User: This minibinder covers a surface of helices, loops and strand on its target, an ABM domain-containing protein from Gammaproteobacteria.

Target sequence: MAILELVTFKLAAGISNTEFLAENEKLNNWVKSQPGFEYRALAQAEDGSWTDTVFWQNMENASAAQQSFGEEPSLQGMMKVIDMESVKVDHQQIHTMQAPA

Starting binder: SSLEDEFEELLDELDGVATEEQKLGVEAVRRKIKEYKRVQKKAKKGSKKAKKLAKKIEEKFRNMLLFLMTFFVKGGEILEEMLDVVERMEAEN

The two are predicted to dock like this:
Amino acid sequence: MAILELVTFKLAAGISNTEFLAENEKLNNWVKSQPGFEYRALAQAEDGSWTDTVFWQNMENASAAQQSFGEEPSLQGMMKVIDMESVKVDHQQIHTMQAPA
Amino acid sequence: SSLEDEFEELLDELDGVATEEQKLGVEAVRRKIKEYKRVQKKAKKGSKKAKKLAKKIEEKFRNMLLFLMTFFVKGGEILEEMLDVVERMEAEN
């Protein structure tokens, strides 16, 4: 079953969008090669909070990517830029998905 | 209660395997369990506000632990056990 991974969060105190987006670039480069990765969108709301949405072929692929993430030293910087108390994490089953013809 | 003590013992185990950067996340959880213990004390005395806040903190534990699982190579099993403790905390309320 295809999976929507949904993460919402605020940046840690004193962290700029530029600082966060520098860490995000490393994540962009890493995620593109993960088995079962389908699509990612990172968006910011008007209140400054962020939404990271990732599409996976199945939950096994999402779980394997999570393990791979932890094995990458370059991705550990995300811990310093995200307000951990603000984080919400969800994995949802995708019932339908449409893309332009 | 024994659930809070069990959670803190697991948190100490997690701290033992955390890298320097990962300890930032461990300390955030440690601050939150200290807050939870104060709130749960009031909730058990009957405060409706404290009961609502305790449930919100339990939800935060779940999200914080799920987020941390992304960063840990060793410690995933400890984090799963901590999630089980949170589930039991929720069942007691």

How do they meet?

Reply: The binder's third helix lays M64, L66, F67, L68, T70 and F71 across a hydrophobic patch that includes target F69, M78, M79, I82, M84, V87 and V89. From its second helix, E21 and K32 form salt bridges with target K80 and E85. Every structure and effect on binding here is computed, not measured, and reflects how a prediction judges the interface.

User: What happens with Q22I and F67S?

Reply: Binder Q22, in the second helix, hydrogen-bonds to target Q76, while F67 rests against target I82, M84 and V87. The pair ranks far lower, and the binder can no longer be placed reliably. Losing the ring's hydrophobic cover is a plausible cause, though either change could contribute. The start remains the working design.

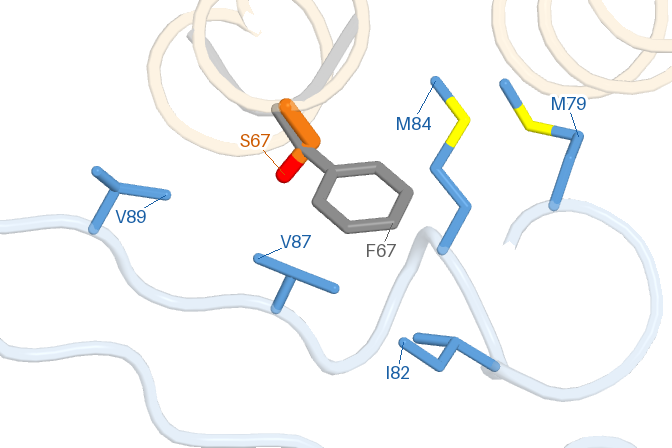
Binder F67S overlaid on the earlier pose, with the old side chain gray, the new one orange, and target residues including I82, M84 and V87 blue. Here and below, any dashes link polar atoms that lie close in one sampled model; the description keeps to bonds found in a majority of the models.

User: And V73S with G76R?

Reply: Binder V73, in a loop, touches target G70 and E71; G76, in the fourth helix, has no steady partner. This step is predicted to improve binding. S73 only grazes those residues, but R76 hydrogen-bonds to the backbone of target Q66 and lies against Q67, and binder T70 gains a hydrogen bond to Q66. Arginine's reach may explain the gain, although it is not isolated. Both changes enter the working design.

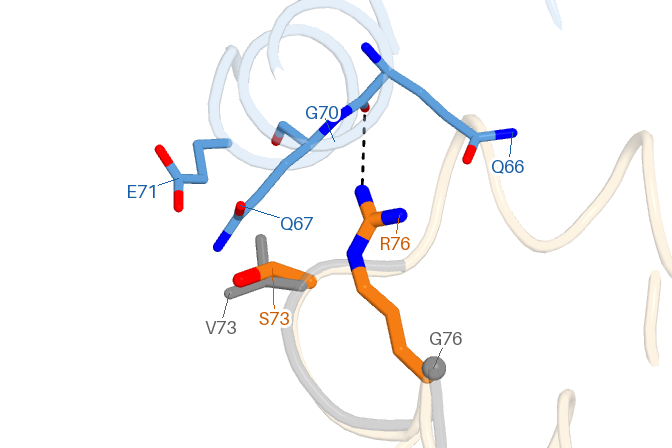
Binder V73S and G76R beside target Q66, Q67, G70 and E71.

User: What does M69R do?

Reply: Binder M69, in the third helix, just brushes target Q66. The ranking is about the same. Arginine adds a hydrogen bond to Q66, perhaps worth little where water competes for it, and the change is not kept.

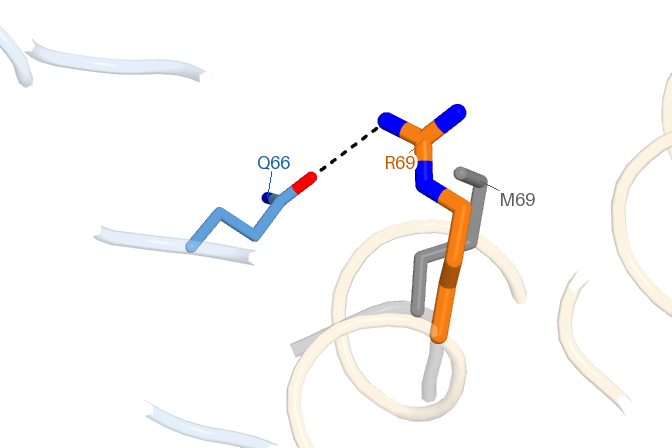
Binder M69R next to target Q66.

User: How about K32R and L68F?

Reply: Binder K32 pairs with target E85, and L68 sits against target M79 and M84. The modelled interaction gets much weaker. Both new residues keep the same partners, so the contacts do not explain it. Possibly a rigid ring fits less well than leucine.

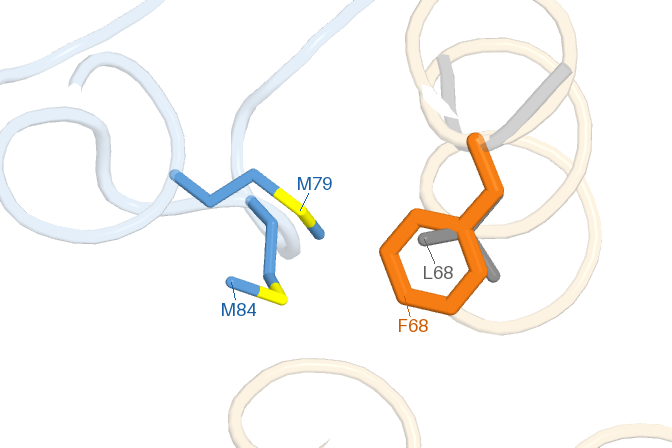
Binder L68F with target M79 and M84.

User: What of L66D with F71Y?

Reply: Binder L66 touches target V89, while F71 nestles among target F69, Q76, M78 and M79, with a backbone hydrogen bond to Q76. This ranks far lower. D66 loses V89, Y71 keeps its neighbours but not that bond, and binder N63 loses its hydrogen bond to the V89 backbone. A charge beside valine and a hydroxyl among nonpolar groups could both be costly.

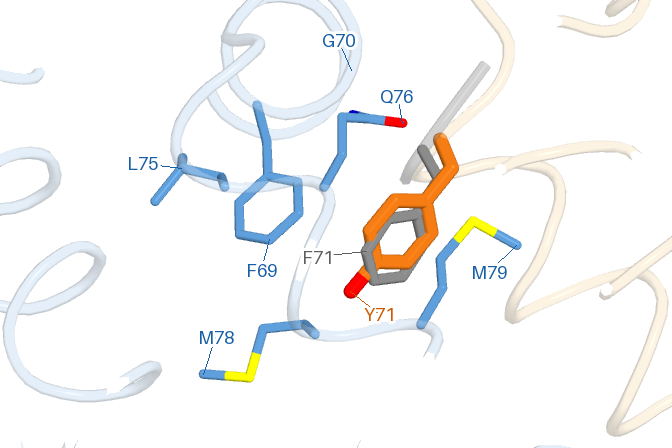
Binder F71Y among target F69, Q76, M78 and M79.

User: And E21D plus T70Q?

Reply: Binder E21 touches target Q76 and pairs with K80. Binder T70 hydrogen-bonds to target Q66, touches F69 and bonds backbone to backbone with G70. Predicted binding is essentially unchanged, and neither change is kept. The shorter D21 gives up the salt bridge, suggesting it is dispensable, while Q70 retains threonine's partners without the Q66 hydrogen bond.

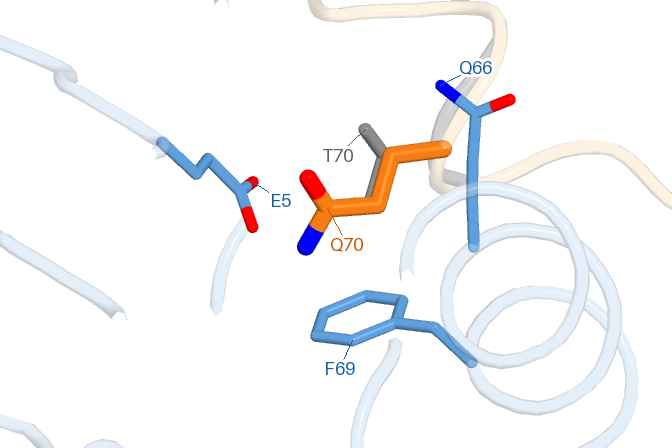
Binder T70Q near target E5, Q66 and F69.

User: What if L66G accompanies M69R?

Reply: Binder L66 covers target V89, and M69 skims target Q66. The pair is predicted to impair binding severely, and no reliable placement emerges. Since M69R alone is neutral, glycine is the likely cause: it removes a hydrophobic side chain and tends to destabilize helices.

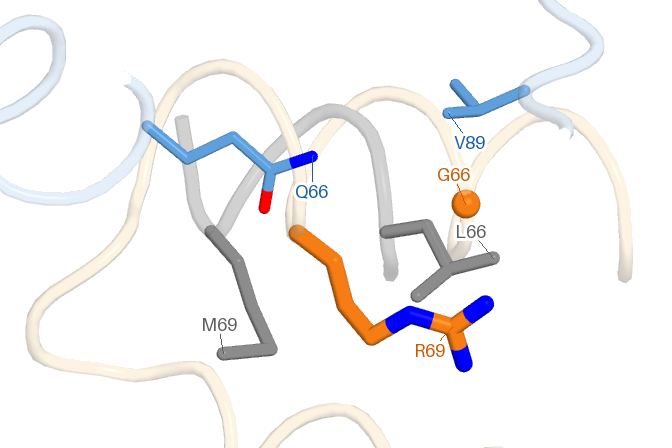
Binder L66G and M69R with target V89 and Q66.

User: And T70Q alone?

Reply: Binder T70 again starts out meeting target Q66, F69 and G70. The ranking holds about level, so threonine stays. Glutamine trades the Q66 hydrogen bond for close contact and preserves the rest, apparently an even exchange.

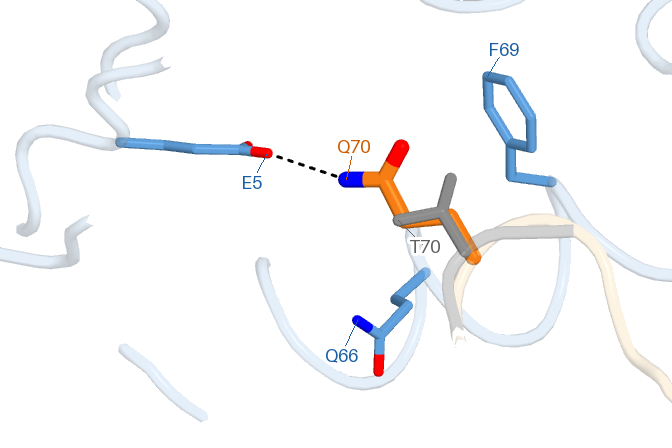
Binder T70Q alongside target E5, Q66 and F69.

User: What follows from F67D?

Reply: Binder F67 lies over target I82, M84 and V87. The variant ranks far lower, with no dependable bound arrangement. This single change suggests that the patch needs a nonpolar partner, since burying aspartate would strip water from its charge without compensation.

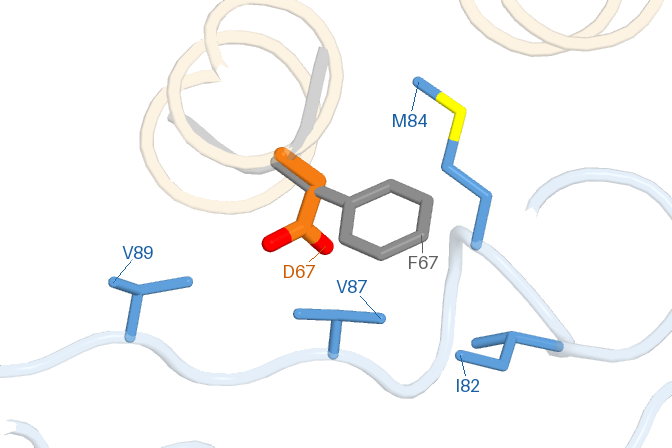
Binder F67D overlaid on the earlier pose, by target I82, M84, V87 and V89.

User: What about T70Y?

Reply: Binder T70 touches target F69 and hydrogen-bonds to Q66 and G70. With tyrosine, the modelled interaction gets stronger. Y70 keeps the G70 backbone bond, contacts target E5, Q66, F69 and V89, and hydrogen-bonds to E5, while binder L68 loses target M79. The ring probably spans the gap to the target's strands and delivers its hydroxyl to the glutamate. T70Y joins the working design.

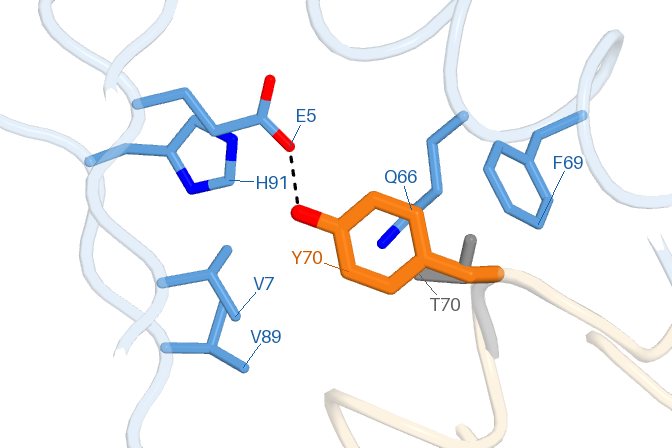
Binder T70Y with target E5, V7, Q66, F69, V89 and H91.

User: How do M64S and R76L fare?

Reply: Binder M64 leans on target M84 and E85, and R76 engages target Q66 and Q67. The result ranks far lower. S64 hardly reaches M84, and L76 loses the hydrogen bond and only grazes Q67. Binder L24 and K60 also lose target K80 and E85, respectively. Lost hydrophobic cover and lost polar contact may both matter.

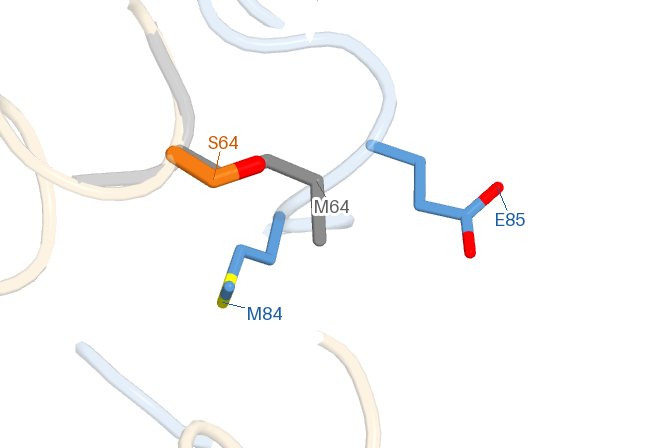
Binder M64S beside target M84 and E85.

User: And F67L with Y70V?

Reply: Binder F67 covers target I82, M84 and V87, while Y70 extends to target E5 and V89. These changes are predicted to impair binding. L67 misses I82, V70 misses E5 and V89, and binder R76 loses its bond to target Q66. Both replacements are hydrophobic but seem too short.

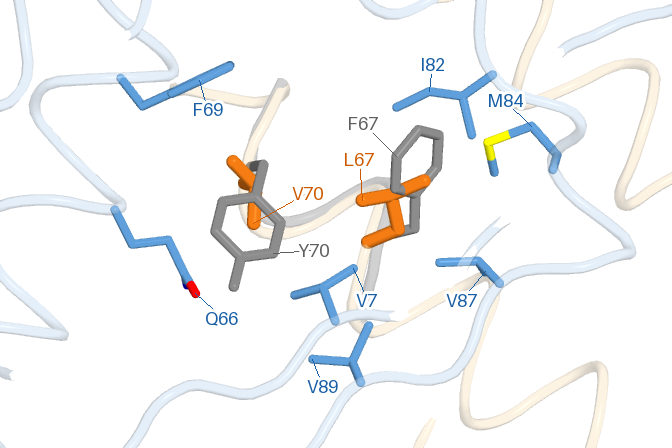
Binder F67L and Y70V with target Q66, F69, I82, M84, V87 and V89.

User: What do E21W and Q22W give?

Reply: Binder E21 forms the salt bridge to target K80, and Q22 hydrogen-bonds to target Q76. The modelled interaction weakens greatly. Both links vanish, as does binder F71's backbone bond to Q76, though W21 still touches that glutamine. Because the E21D variant tolerates losing the bridge, bulk or the lost Q76 bonds look more responsible.

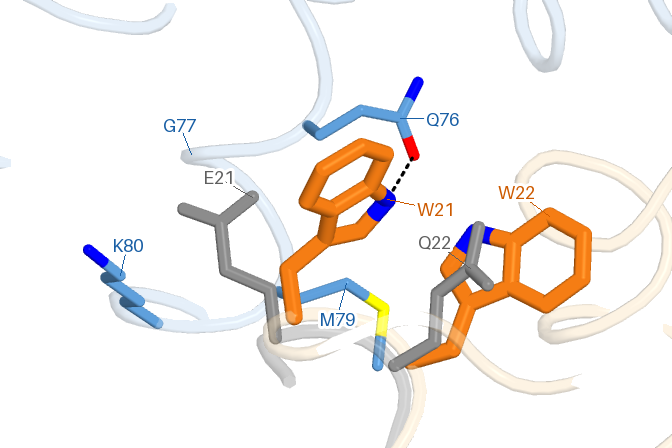
Binder E21W and Q22W near target Q76, G77, M79 and K80.

User: What about L68Y?

Reply: In the working design, binder L68 touches target M84. Tyrosine ranks far lower. It reaches target M79 as well as M84, so lost contact is not the explanation. As with the L68F variant, a ring may be a poor shape for this space.

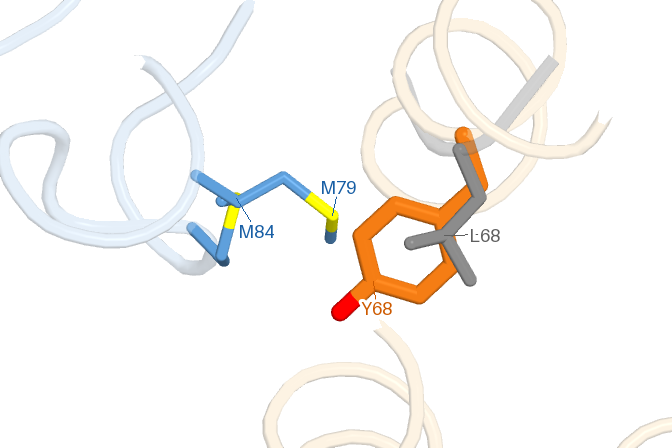
Binder L68Y against target M79 and M84.

User: And F71H?

Reply: Binder F71 sits among target F69, Q76, M78 and M79. Histidine is predicted to impair binding. It keeps the nonpolar neighbours and hydrogen-bonds to Q76, but binder Q22 loses its own bond there, and L24 leaves target K80. A smaller, more polar ring probably suits the methionines less.

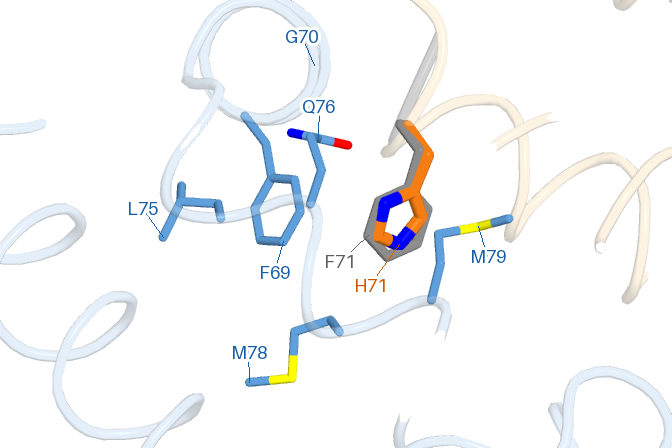
Binder F71H among target F69, Q76, M78 and M79.

User: What happens with N63W and F71N?

Reply: Binder N63, in the third helix, touches target V87 and K88 and hydrogen-bonds to the V89 backbone; F71 meets target F69, M78 and M79. This step ranks far lower, leaving the binder's position uncertain. Tryptophan may not reproduce the backbone bond, and asparagine offers little hydrophobic surface, but their effects cannot be separated.

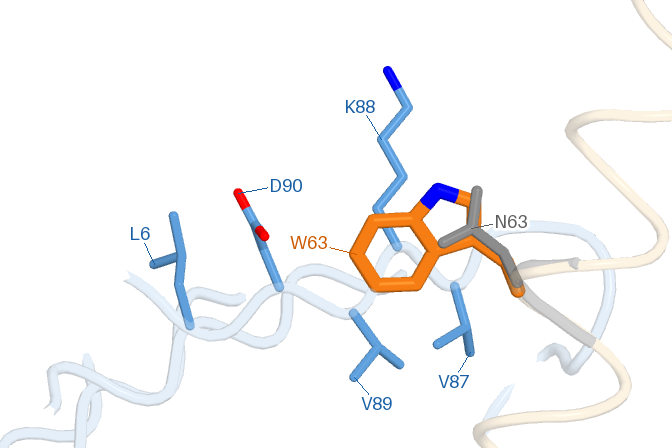
Binder N63W overlaid on the earlier pose, by target V87, K88, V89 and D90.

User: How about L66F and R76H?

Reply: Binder L66 meets target V89, while R76 bonds to target Q66 and touches Q67. The modelled interaction gets weaker. F66 still covers V89, whereas H76 has no lasting contact. That points toward the lost arginine, without clearing the phenylalanine.

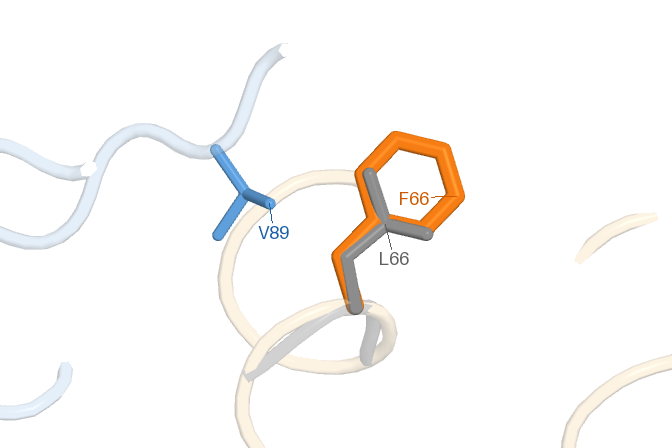
Binder L66F beside target V89.

User: And A28I with L68V?

Reply: Binder A28, in the second helix, lightly brushes target M84, against which L68 rests. The pair ranks far lower. I28 now presses on M84 while V68 scarcely reaches it, and binder E21 and Q22 lose their salt bridge and hydrogen bond to target K80 and Q76. Redistributing bulk may shift the second helix.

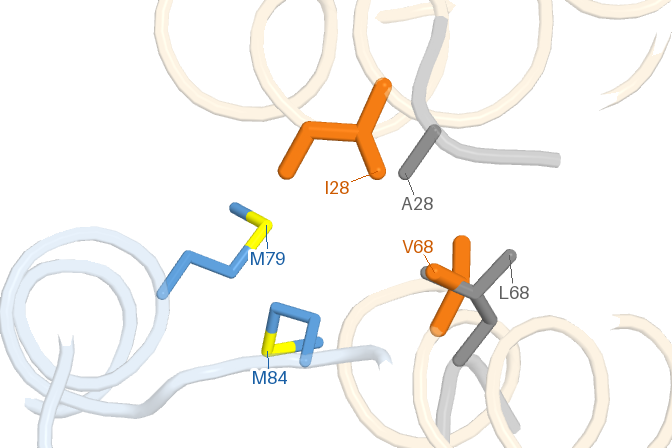
Binder A28I and L68V with target M79 and M84.

User: Which design comes out best, and what does this target want?

Reply: The best carries V73S, G76R and T70Y. It ranks far higher than the start, with a confidently predicted interface.

Final binder: SSLEDEFEELLDELDGVATEEQKLGVEAVRRKIKEYKRVQKKAKKGSKKAKKLAKKIEEKFRNMLLFLMYFFSKGREILEEMLDVVERMEAEN

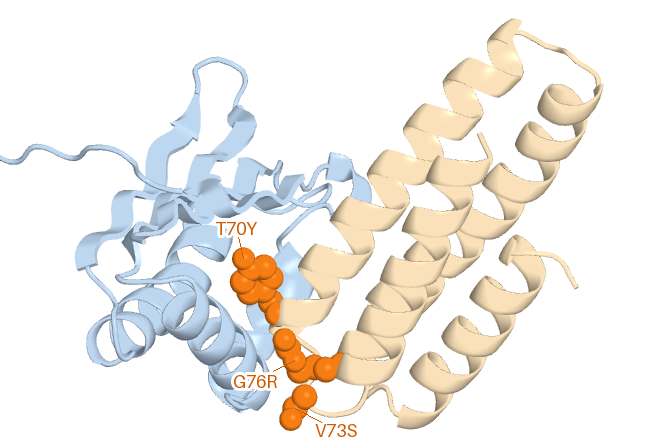
The whole final complex, with the target pale blue, the binder pale orange and the changed side chains as orange spheres.

The predictions favor a hydrophobic face on the binder's third helix: phenylalanine at 67 over target I82, M84 and V87, phenylalanine at 71 by target F69, M78 and M79, and leucines at 66 and 68. At binder position 70 they prefer tyrosine, which reaches target E5 and V89. Evidence from paired changes also supports binder M64 against target M84, and the hydrogen-bonding binder residues Q22, N63 and R76 around the rim.

They disfavor charged or very small residues at binder 66 and 67, more polar replacements at 71, aromatic rings at 68, and paired tryptophans at 21 and 22. Added contact alone is not enough for a predicted gain; the side chain also has to suit the shape and polarity of its site.